# Fitting a nanobody to a bacterial cupin domain

How can a binder grip a surface that mixes acidic side chains, aromatic rings and small polar groups? Rings offer packing once water is displaced, but carboxylates are costly to bury without a hydrogen-bond partner. This is the problem posed by our site on a bacterial (S)-ureidoglycine aminohydrolase cupin domain-containing protein.

Target sequence: MPVEKIVTLEQSEPVSRTSGPKPNPKSGEPFTNNVTYFDHSSGNFKAGTWDCTAGSWEHNHPKLEFCYIVEGSVKIIEEDSGVTHVYNKGDSFVVPKGTRVTWVVEEYAKKLFVSAAHLEGL

Starting nanobody (VHH): QVQLQESGGGLVQAGGSLRLSCAASGRTDSIKIMGWFRQAPGKEREFVAAVLRKYPAPYNADSVKGRFTISRDNAKNTVSLQMNSLKPEDTAVYYCAATKKFSVPLSDYDYWGQGTQVTVSS

Modelled complex:
């Protein structure tokens, strides 16, 4: 089996890049760039960068996600409670699997992320 | 209240390069995004690339990724488009555009230049 190598986000060659408008936004016309630098063959662990322009959208998080805000800010509104979280540059947070939220970007946001599922089999 | 002036168009052989420039003048303080669109004969105007004034975040259409690079000089209120590996399909009038919104809407730019012709011969 090949030995996996260290991947350095934003320096190593990405696995994939996608960009485009968010489908079905709640407001605005948010446009995203998503760059995946590591994508484990199980499909259960992914790391990369993401950025987005102004807008908002609803999201049901399918995986556990760690986020670190590199630039700008995001607002996360929990759909069940209405509790609002604001994360600025330098902040980090985790969104559990199954969490239903509205993401709001008022100007711009860039994050580093890790998404994970089925942690028993890593 | 904002005027945009493109320059740098011309005729080039396939595989060649051109650099477009766009200068903004007038009441530019409210501009959040500057970018480039293009329109080939008989086609709809299409998004090429954009960059936010406040954030180091370029956005490119899929058709030009890896070939075109947008850059900005906020002190001079200019944006440039470096076009490499040009193809005949890139032949179009290229329009500079600017918006007062933080969104990258493909149809929602407030100000437009007169256009500069780019012709790529085979």
């Amino acid at each position: 089996m090949p030995v996996e190598k260290i991947v350095t986000l934003e320096q190593s060659e990405p696995v994939s890049r996608t960009s485009g408008p968010k489908p079905n936004p709640k407001s605005g016309e948010p446009f995203t760039n998503n760059v995946t630098y590591f994508d484990h063959s199980s499909g259960n662990f992914k790391a990369g960068t993401w950025d987005c322009t102004a807008g908002s959208w609803e999201h049901n998080h399918p995986k556990l996600e760690f986020c670190y805000i590199v630039e700008g800010s995001v607002k996360i509104i929990e759909e069940d409670s209405g509790v609002t979280h604001v994360y600025n540059k330098g902040d980090s947070f985790v969104v559990p699997k199954g969490t239903r939220v509205t993401w709001v970007v008022e100007e711009y946001a860039k994050k580093l992320f890790v998404s994970a599922a089925h942690l028993e089999g890593l | 209240q904002v005027q945009l002036q493109e320059s740098g168009g011309g005729l080039v052989q396939a595989g060649g390069s051109l650099r477009l420039s766009c200068a903004a003048s007038g009441r530019t303080d409210s501009i959040k995004i500057m970018g480039w669109f293009r329109q080939a004969p008989g086609k709809e105007r299409e998004f090429v690339a954009a960059v936010l004034r406040k954030y180091p975040a370029p956005y490119n259409a899929d058709s030009v990724k890896g070939r075109f690079t947008i850059s900005r000089d906020n002190a001079k209120n200019t944006v440039s488009l470096q076009m490499n590996s040009l193809k005949p399909e890139d032949t179009a009038v290229y329009y500079c555009a600017a918006t007062k919104k933080f969104s990258v809407p493909l149809s929602d730019y407030d100000y437009w230049g007169q256009g500069t012709q780019v012709t790529v011969s085979s």

All structures and binding changes here come from computer prediction, with nothing measured at the bench. Residues are numbered sequentially along each chain, not by an antibody scheme.

In the starting model, the binder's CDR2 loop lies against target Phe31, Asn33, Thr53, Glu71, Glu107 and Tyr108, while CDR3 reaches target Glu29, Phe31, Thr53 and Glu107. Every swap is in the binder, and each mutant is built on and compared with the working design, the best so far.

## Mutant 1

Is F102V beneficial, detrimental or neutral?

Result: Predicted to be strongly detrimental. Binder Phe102, in CDR3, packs against target Glu107, whereas the valine mutant has no reliable docked position. A short, branched side chain probably cannot cover the surface that the ring does.

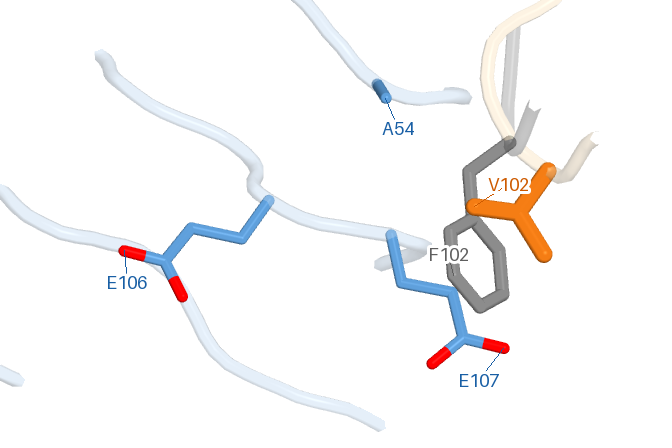
F102V near target Ala54, Glu106 and Glu107, with the old side chain gray, the new one orange and target residues blue. Throughout, dashed lines are the polar contacts of just the one model drawn; a bond that most other predictions lack is treated as absent in the text.

## Mutant 2

Does Y59P gain or lose affinity?

Result: It is predicted to lose a great deal. Binder Tyr59, in CDR2, rests on target Phe31, Asn33 and Thr53. Proline removes that ring and constrains the backbone, and either could explain why no convincing complex emerges.

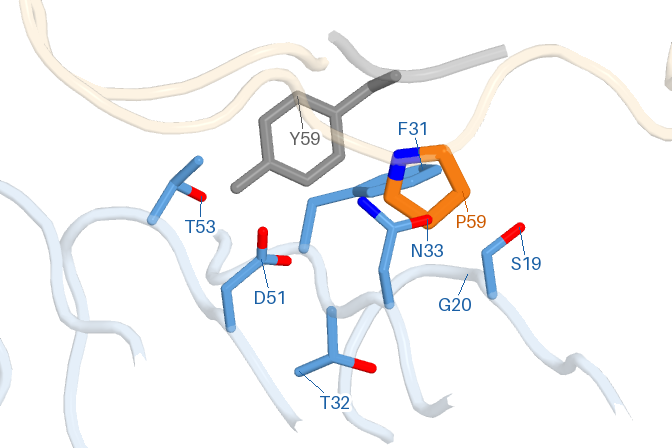
Y59P laid onto the earlier design's pose, near target Phe31, Asn33 and Thr53.

## Mutant 3

What does Y55L do to target engagement?

Result: Engagement is probably much weaker. Binder Tyr55, in CDR2, packs against target Glu71, Glu107 and Tyr108 and hydrogen-bonds to Glu107. The leucine mutant cannot be placed with confidence, perhaps because it brings neither a flat ring nor a side-chain donor to this acidic patch.

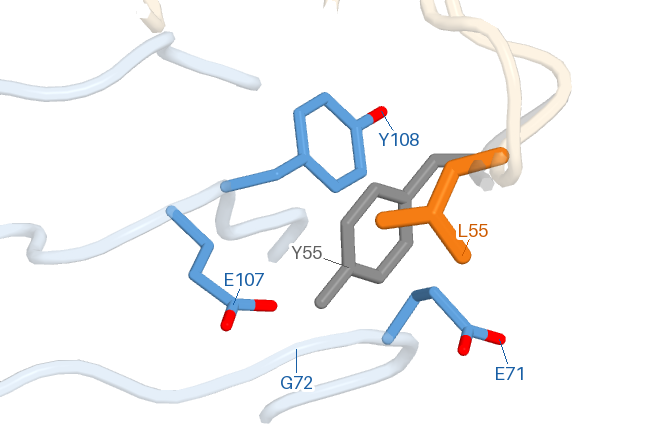
Y55L laid onto the earlier design's pose, near target Glu71, Glu107 and Tyr108.

## Mutant 4

Is the effect of Y55I/S103Y on affinity positive, negative or null?

Result: Strongly negative in the prediction, with no dependable binding arrangement. Binder position 55 again loses its ring and hydroxyl, while a bulky tyrosine replaces CDR3 Ser103, which hydrogen-bonds to the backbone of target Glu29. Either swap could be responsible.

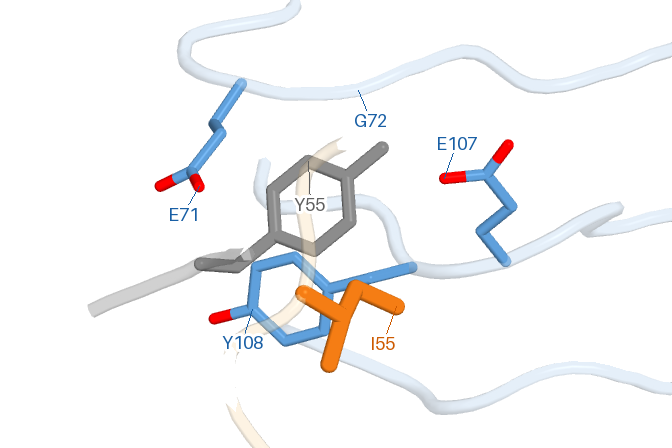
Y55I near target Glu71, Glu107 and Tyr108.

## Mutant 5

If we introduce Y59F, does binding go down?

Result: No, predicted binding goes up. Without its hydroxyl, the binder's ring keeps target Phe31, Asn33 and Thr53 and adds Thr32, Asp51, Cys52 and Tyr108, suggesting a snugger fit. Binder Asp62 also gains a hydrogen bond to target Ser19, and binder Leu106 a backbone hydrogen bond to target Glu29. Y59F enters the working design.

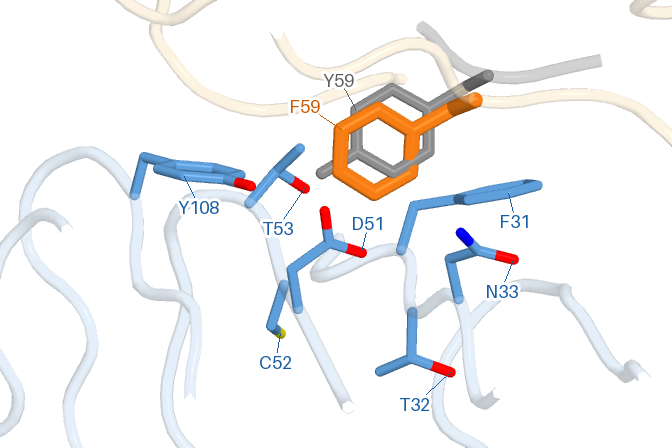
Y59F among target Phe31, Asn33, Asp51, Thr53 and Tyr108.

## Mutant 6

Which label fits F102L/L106F: beneficial, detrimental or neutral?

Result: Detrimental, by a wide predicted margin. In CDR3, binder Phe102 packs on target Glu107 and shares a backbone hydrogen bond with target Ala54, while binder Leu106 bonds to target Glu29. The mutant's placement is uncertain. Losing the ring is a plausible cause, but the added bulk at 106 may also matter.

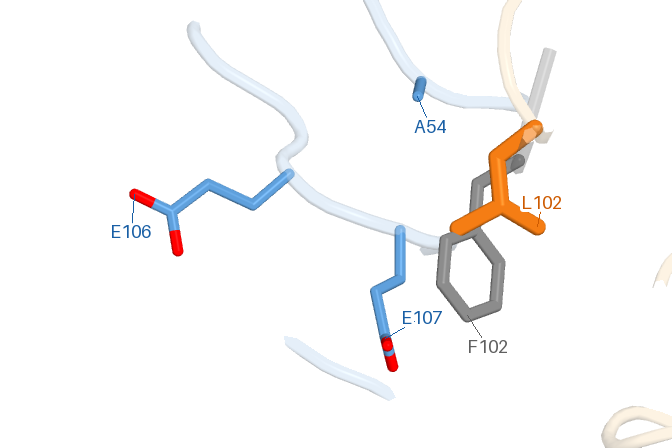
F102L near target Ala54, Glu106 and Glu107.

## Mutant 7

Does F59M/L106P bring a gain or a loss of affinity?

Result: A large computed loss, with no trustworthy complex. Flexible methionine replaces the binder ring that spans target Phe31 to Tyr108. Proline at binder position 106 has no backbone NH to offer target Glu29. The two effects cannot be separated.

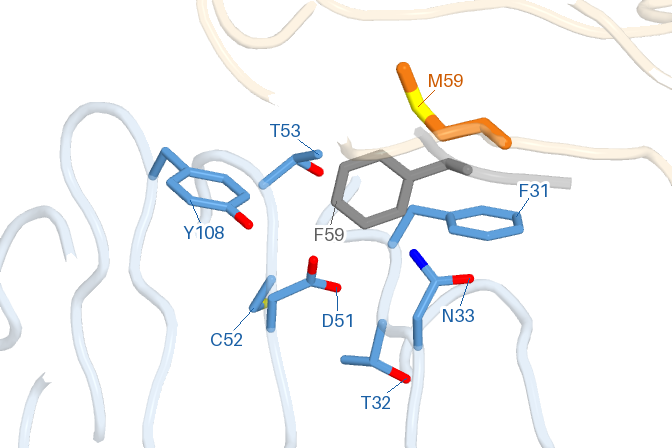
F59M near target Phe31, Asp51, Thr53 and Tyr108.

## Mutant 8

What follows from P105A/D108S for target engagement?

Result: Probably stronger engagement. In CDR3, binder Pro105 only grazes target Glu29, whereas Ala105 packs against it. Binder position 108 makes no lasting contact with either side chain, though removing its negative charge may ease the approach to an acidic surface.

Binder Ser103 and Ser107 gain hydrogen bonds to target Glu29, and binder Tyr55 gains packing on target Glu107. Binder Leu106 loses its bond, and binder Val104 leaves target Thr53. Both swaps are kept, with neither credited alone.

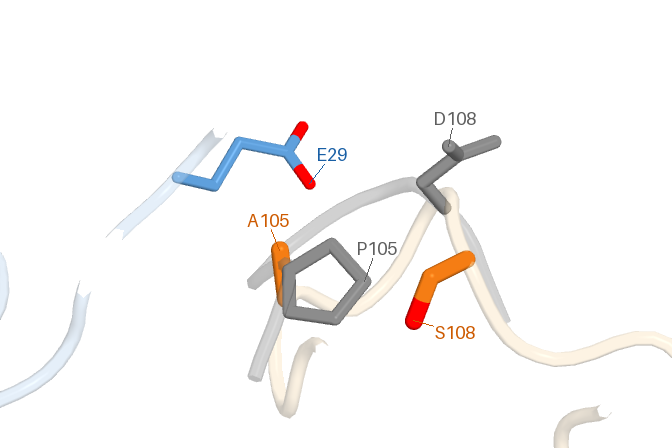
P105A/D108S near target Glu29.

## Mutant 9

Is F59G positive, negative or null for affinity?

Result: Predicted to be sharply negative. Glycine deletes the binder side chain that contacts target Phe31, Asn33, Asp51, Cys52, Thr53 and Tyr108. No credible docking remains, consistent with this ring serving as an anchor.

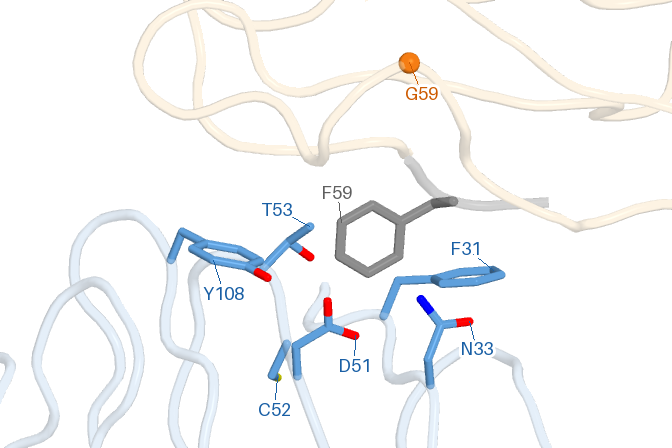
F59G laid onto the earlier design's pose, near target Phe31, Thr53 and Tyr108.

## Mutant 10

With F102M/V104T, does binding go down?

Result: Yes, predicted binding drops steeply, and the complex is poorly defined. The binder loses its ring against target Glu107, and threonine puts a hydroxyl where CDR3 Val104 makes nonpolar contact with target Phe31. Both changes could weaken packing.

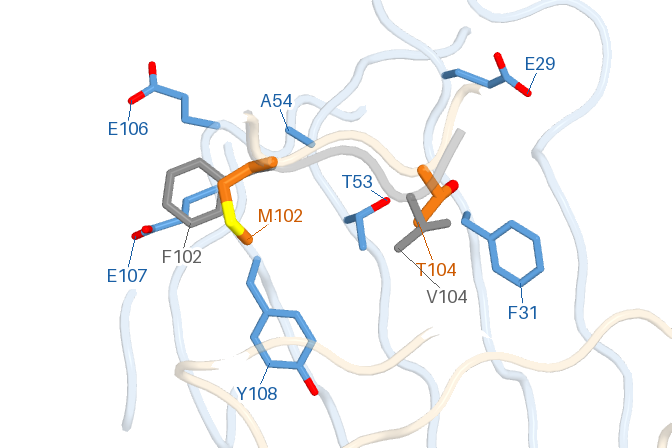
F102M/V104T near target Phe31, Ala54 and Glu107.

## Mutant 11

Should we call F102E beneficial, detrimental or neutral?

Result: Highly detrimental, as modelled, with no settled position on the target. A carboxylate replaces the binder ring beside target Glu107. Charge repulsion may contribute, although uncharged valine also fares badly here, so loss of the ring may be enough.

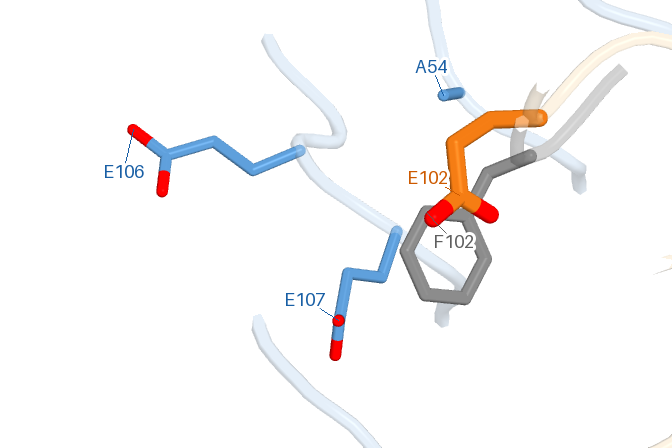
F102E near target Ala54, Glu106 and Glu107.

## Mutant 12

Does I33A/F102Y gain or lose affinity?

Result: It gains predicted affinity. Binder Tyr102 preserves the ring, the packing on target Glu107 and the backbone bond to target Ala54. Binder position 33, in CDR1, has no consistent target contact before or after.

Binder Leu52 gains packing on target Thr53, while binder Pro58 and Asn60 lose backbone hydrogen bonds to target Asn33 and Ser19, respectively. These contacts do not clearly explain the gain or assign it to one swap. Both join the working design.

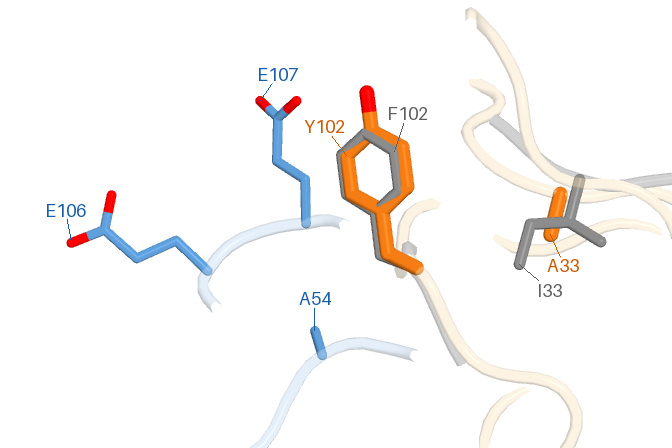
I33A/F102Y, with target Ala54, Glu106 and Glu107 drawn.

## Mutant 13

How does Y102V affect target engagement?

Result: Engagement is probably far weaker. Binder Val102 still touches target Glu107 but loses the backbone bond to target Ala54, suggesting that the ring helps position CDR3. Hydrogen bonds to target Ser19 appear, but binder Ser103 loses its bond to target Glu29 and binder Ala57 leaves target Tyr108.

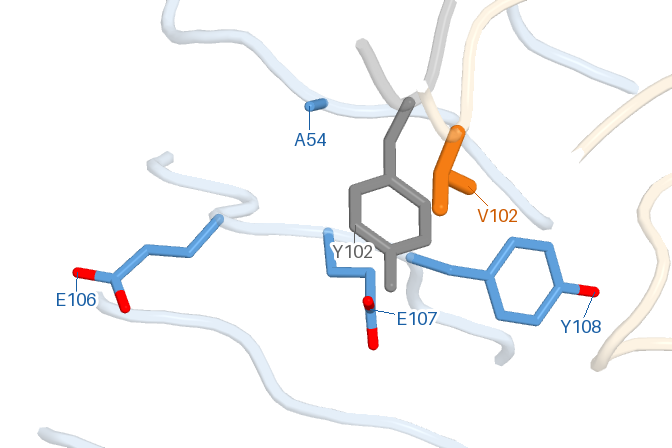
Y102V near target Ala54, Glu107 and Tyr108.

## Mutant 14

Is the effect of F59Y/Y102N positive, negative or null?

Result: Markedly negative for predicted affinity. Binder Tyr59 hydrogen-bonds to target Asp51 and touches Asn33 but gives up Tyr108. Binder Asn102 keeps the contacts with target Ala54 and Glu107 despite lacking a ring, while binder Ser103 loses its bond to target Glu29. Earlier single swaps cast suspicion on both changes, and the new hydrogen bond does not compensate.

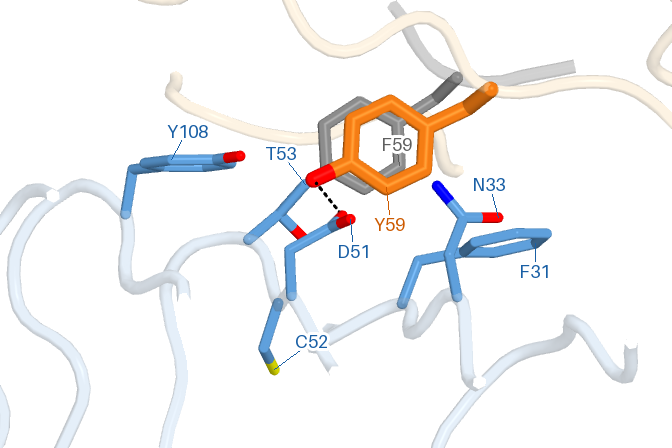
F59Y near target Phe31, Asn33, Asp51 and Tyr108.

## Mutant 15

If we introduce Y55H, does binding go down?

Result: Yes, predicted binding drops, though less severely than with leucine earlier. Binder His55 hydrogen-bonds to target Glu71 and Glu107 and still packs on Tyr108. However, packing on both glutamates disappears, as does the salt bridge from binder Lys54 to target Glu107. A smaller polar ring seems only a partial substitute.

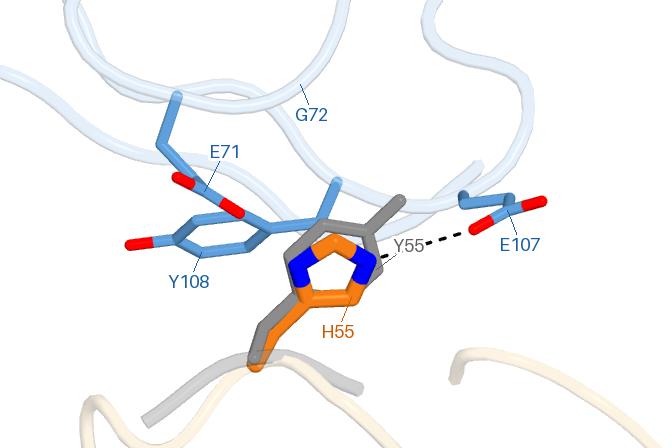
Y55H near target Glu71, Glu107 and Tyr108.

## Mutant 16

Is S103L best labelled beneficial, detrimental or neutral?

Result: Computed to be very detrimental. Binder Leu103 packs on target Glu29 and Ala54 but cannot replace serine's hydrogen bond to Glu29. Binder Ser108, bonded to that glutamate in the working design, also lets go. Crowding a carboxylate with hydrocarbon while removing its polar partners is probably costly.

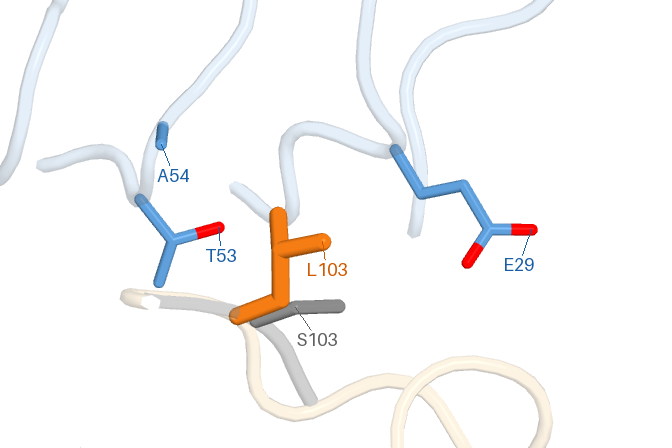
S103L near target Glu29, Thr53 and Ala54.

## Mutant 17

Is affinity gained or lost with P56D?

Result: Gained, according to the prediction. Neither proline nor aspartate at this CDR2 position stays in contact with the target. Binder Pro58 regains its bond to target Asn33, which binder Lys65 releases, and binder Asn60 and Asp62 gain bonds involving the backbone at or against target Ser19. Removing proline may let the loop settle differently, an indirect effect. P56D is carried forward.

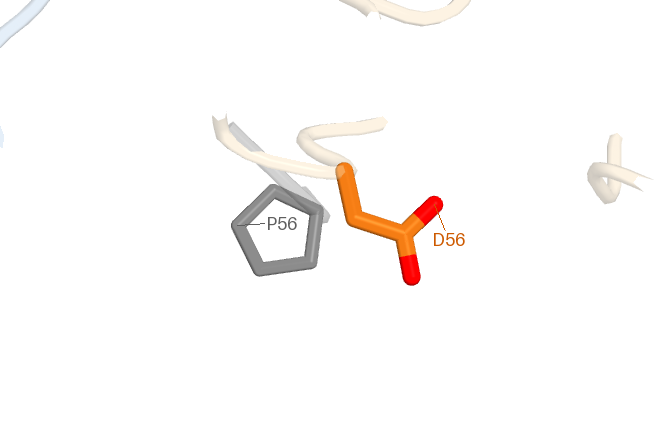
P56D, with no target residue close enough to be drawn.

## Mutant 18

What is the consequence of F59R for target engagement?

Result: Probably much weaker engagement. Binder Arg59 forms a salt bridge with target Asp51 and still touches Tyr108, but abandons Phe31, Asn33, Cys52 and Thr53. Nearby hydrogen bonds to target Arg17, Ser19 and Asn33 also vanish. One charge pair apparently cannot replace broad ring packing.

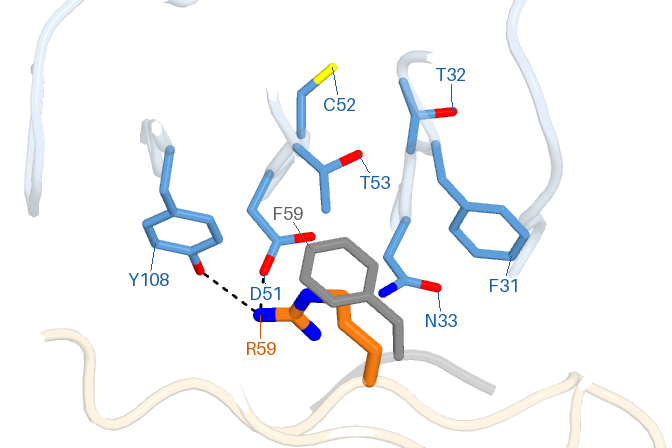
F59R near target Phe31, Asp51 and Tyr108.

## What this target wants from a binder

The best design overall is mutant 17, carrying I33A/P56D/Y59F/F102Y/P105A/D108S. Its predicted binding is far better than the starting nanobody's, and its interface is modelled with confidence.

Final sequence: QVQLQESGGGLVQAGGSLRLSCAASGRTDSIKAMGWFRQAPGKEREFVAAVLRKYDAPFNADSVKGRFTISRDNAKNTVSLQMNSLKPEDTAVYYCAATKKYSVALSSYDYWGQGTQVTVSS

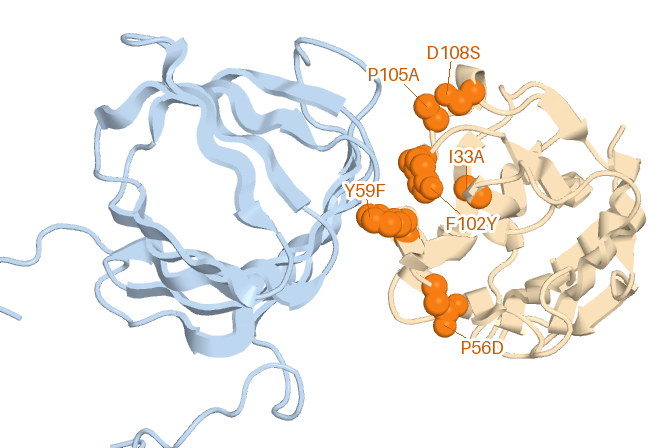
The final complex, with the target pale blue, the binder pale orange and side chains that differ from the start as orange spheres.

The predictions favor three aromatic anchors on the binder. Position 59 prefers phenylalanine, spread across target Phe31, Asn33, Asp51, Cys52, Thr53 and Tyr108. Position 55 prefers tyrosine, which combines packing with a hydrogen bond to target Glu107, beside the salt bridge from binder Lys54. Position 102 suits tyrosine or phenylalanine against that same glutamate.

Around target Glu29, the models favor small CDR3 residues: binder Ala105 for packing and serines at 103, 107 and 108 as polar partners. Aspartate is favored over proline at binder position 56, and framework residues Asn60, Asp62 and Lys65 add hydrogen bonds along target Arg17 and Ser19.

The predictions argue against non-aromatic side chains at the three anchors, bulky hydrophobic ones at binder position 103, and trading broad packing for a single hydrogen bond or salt bridge.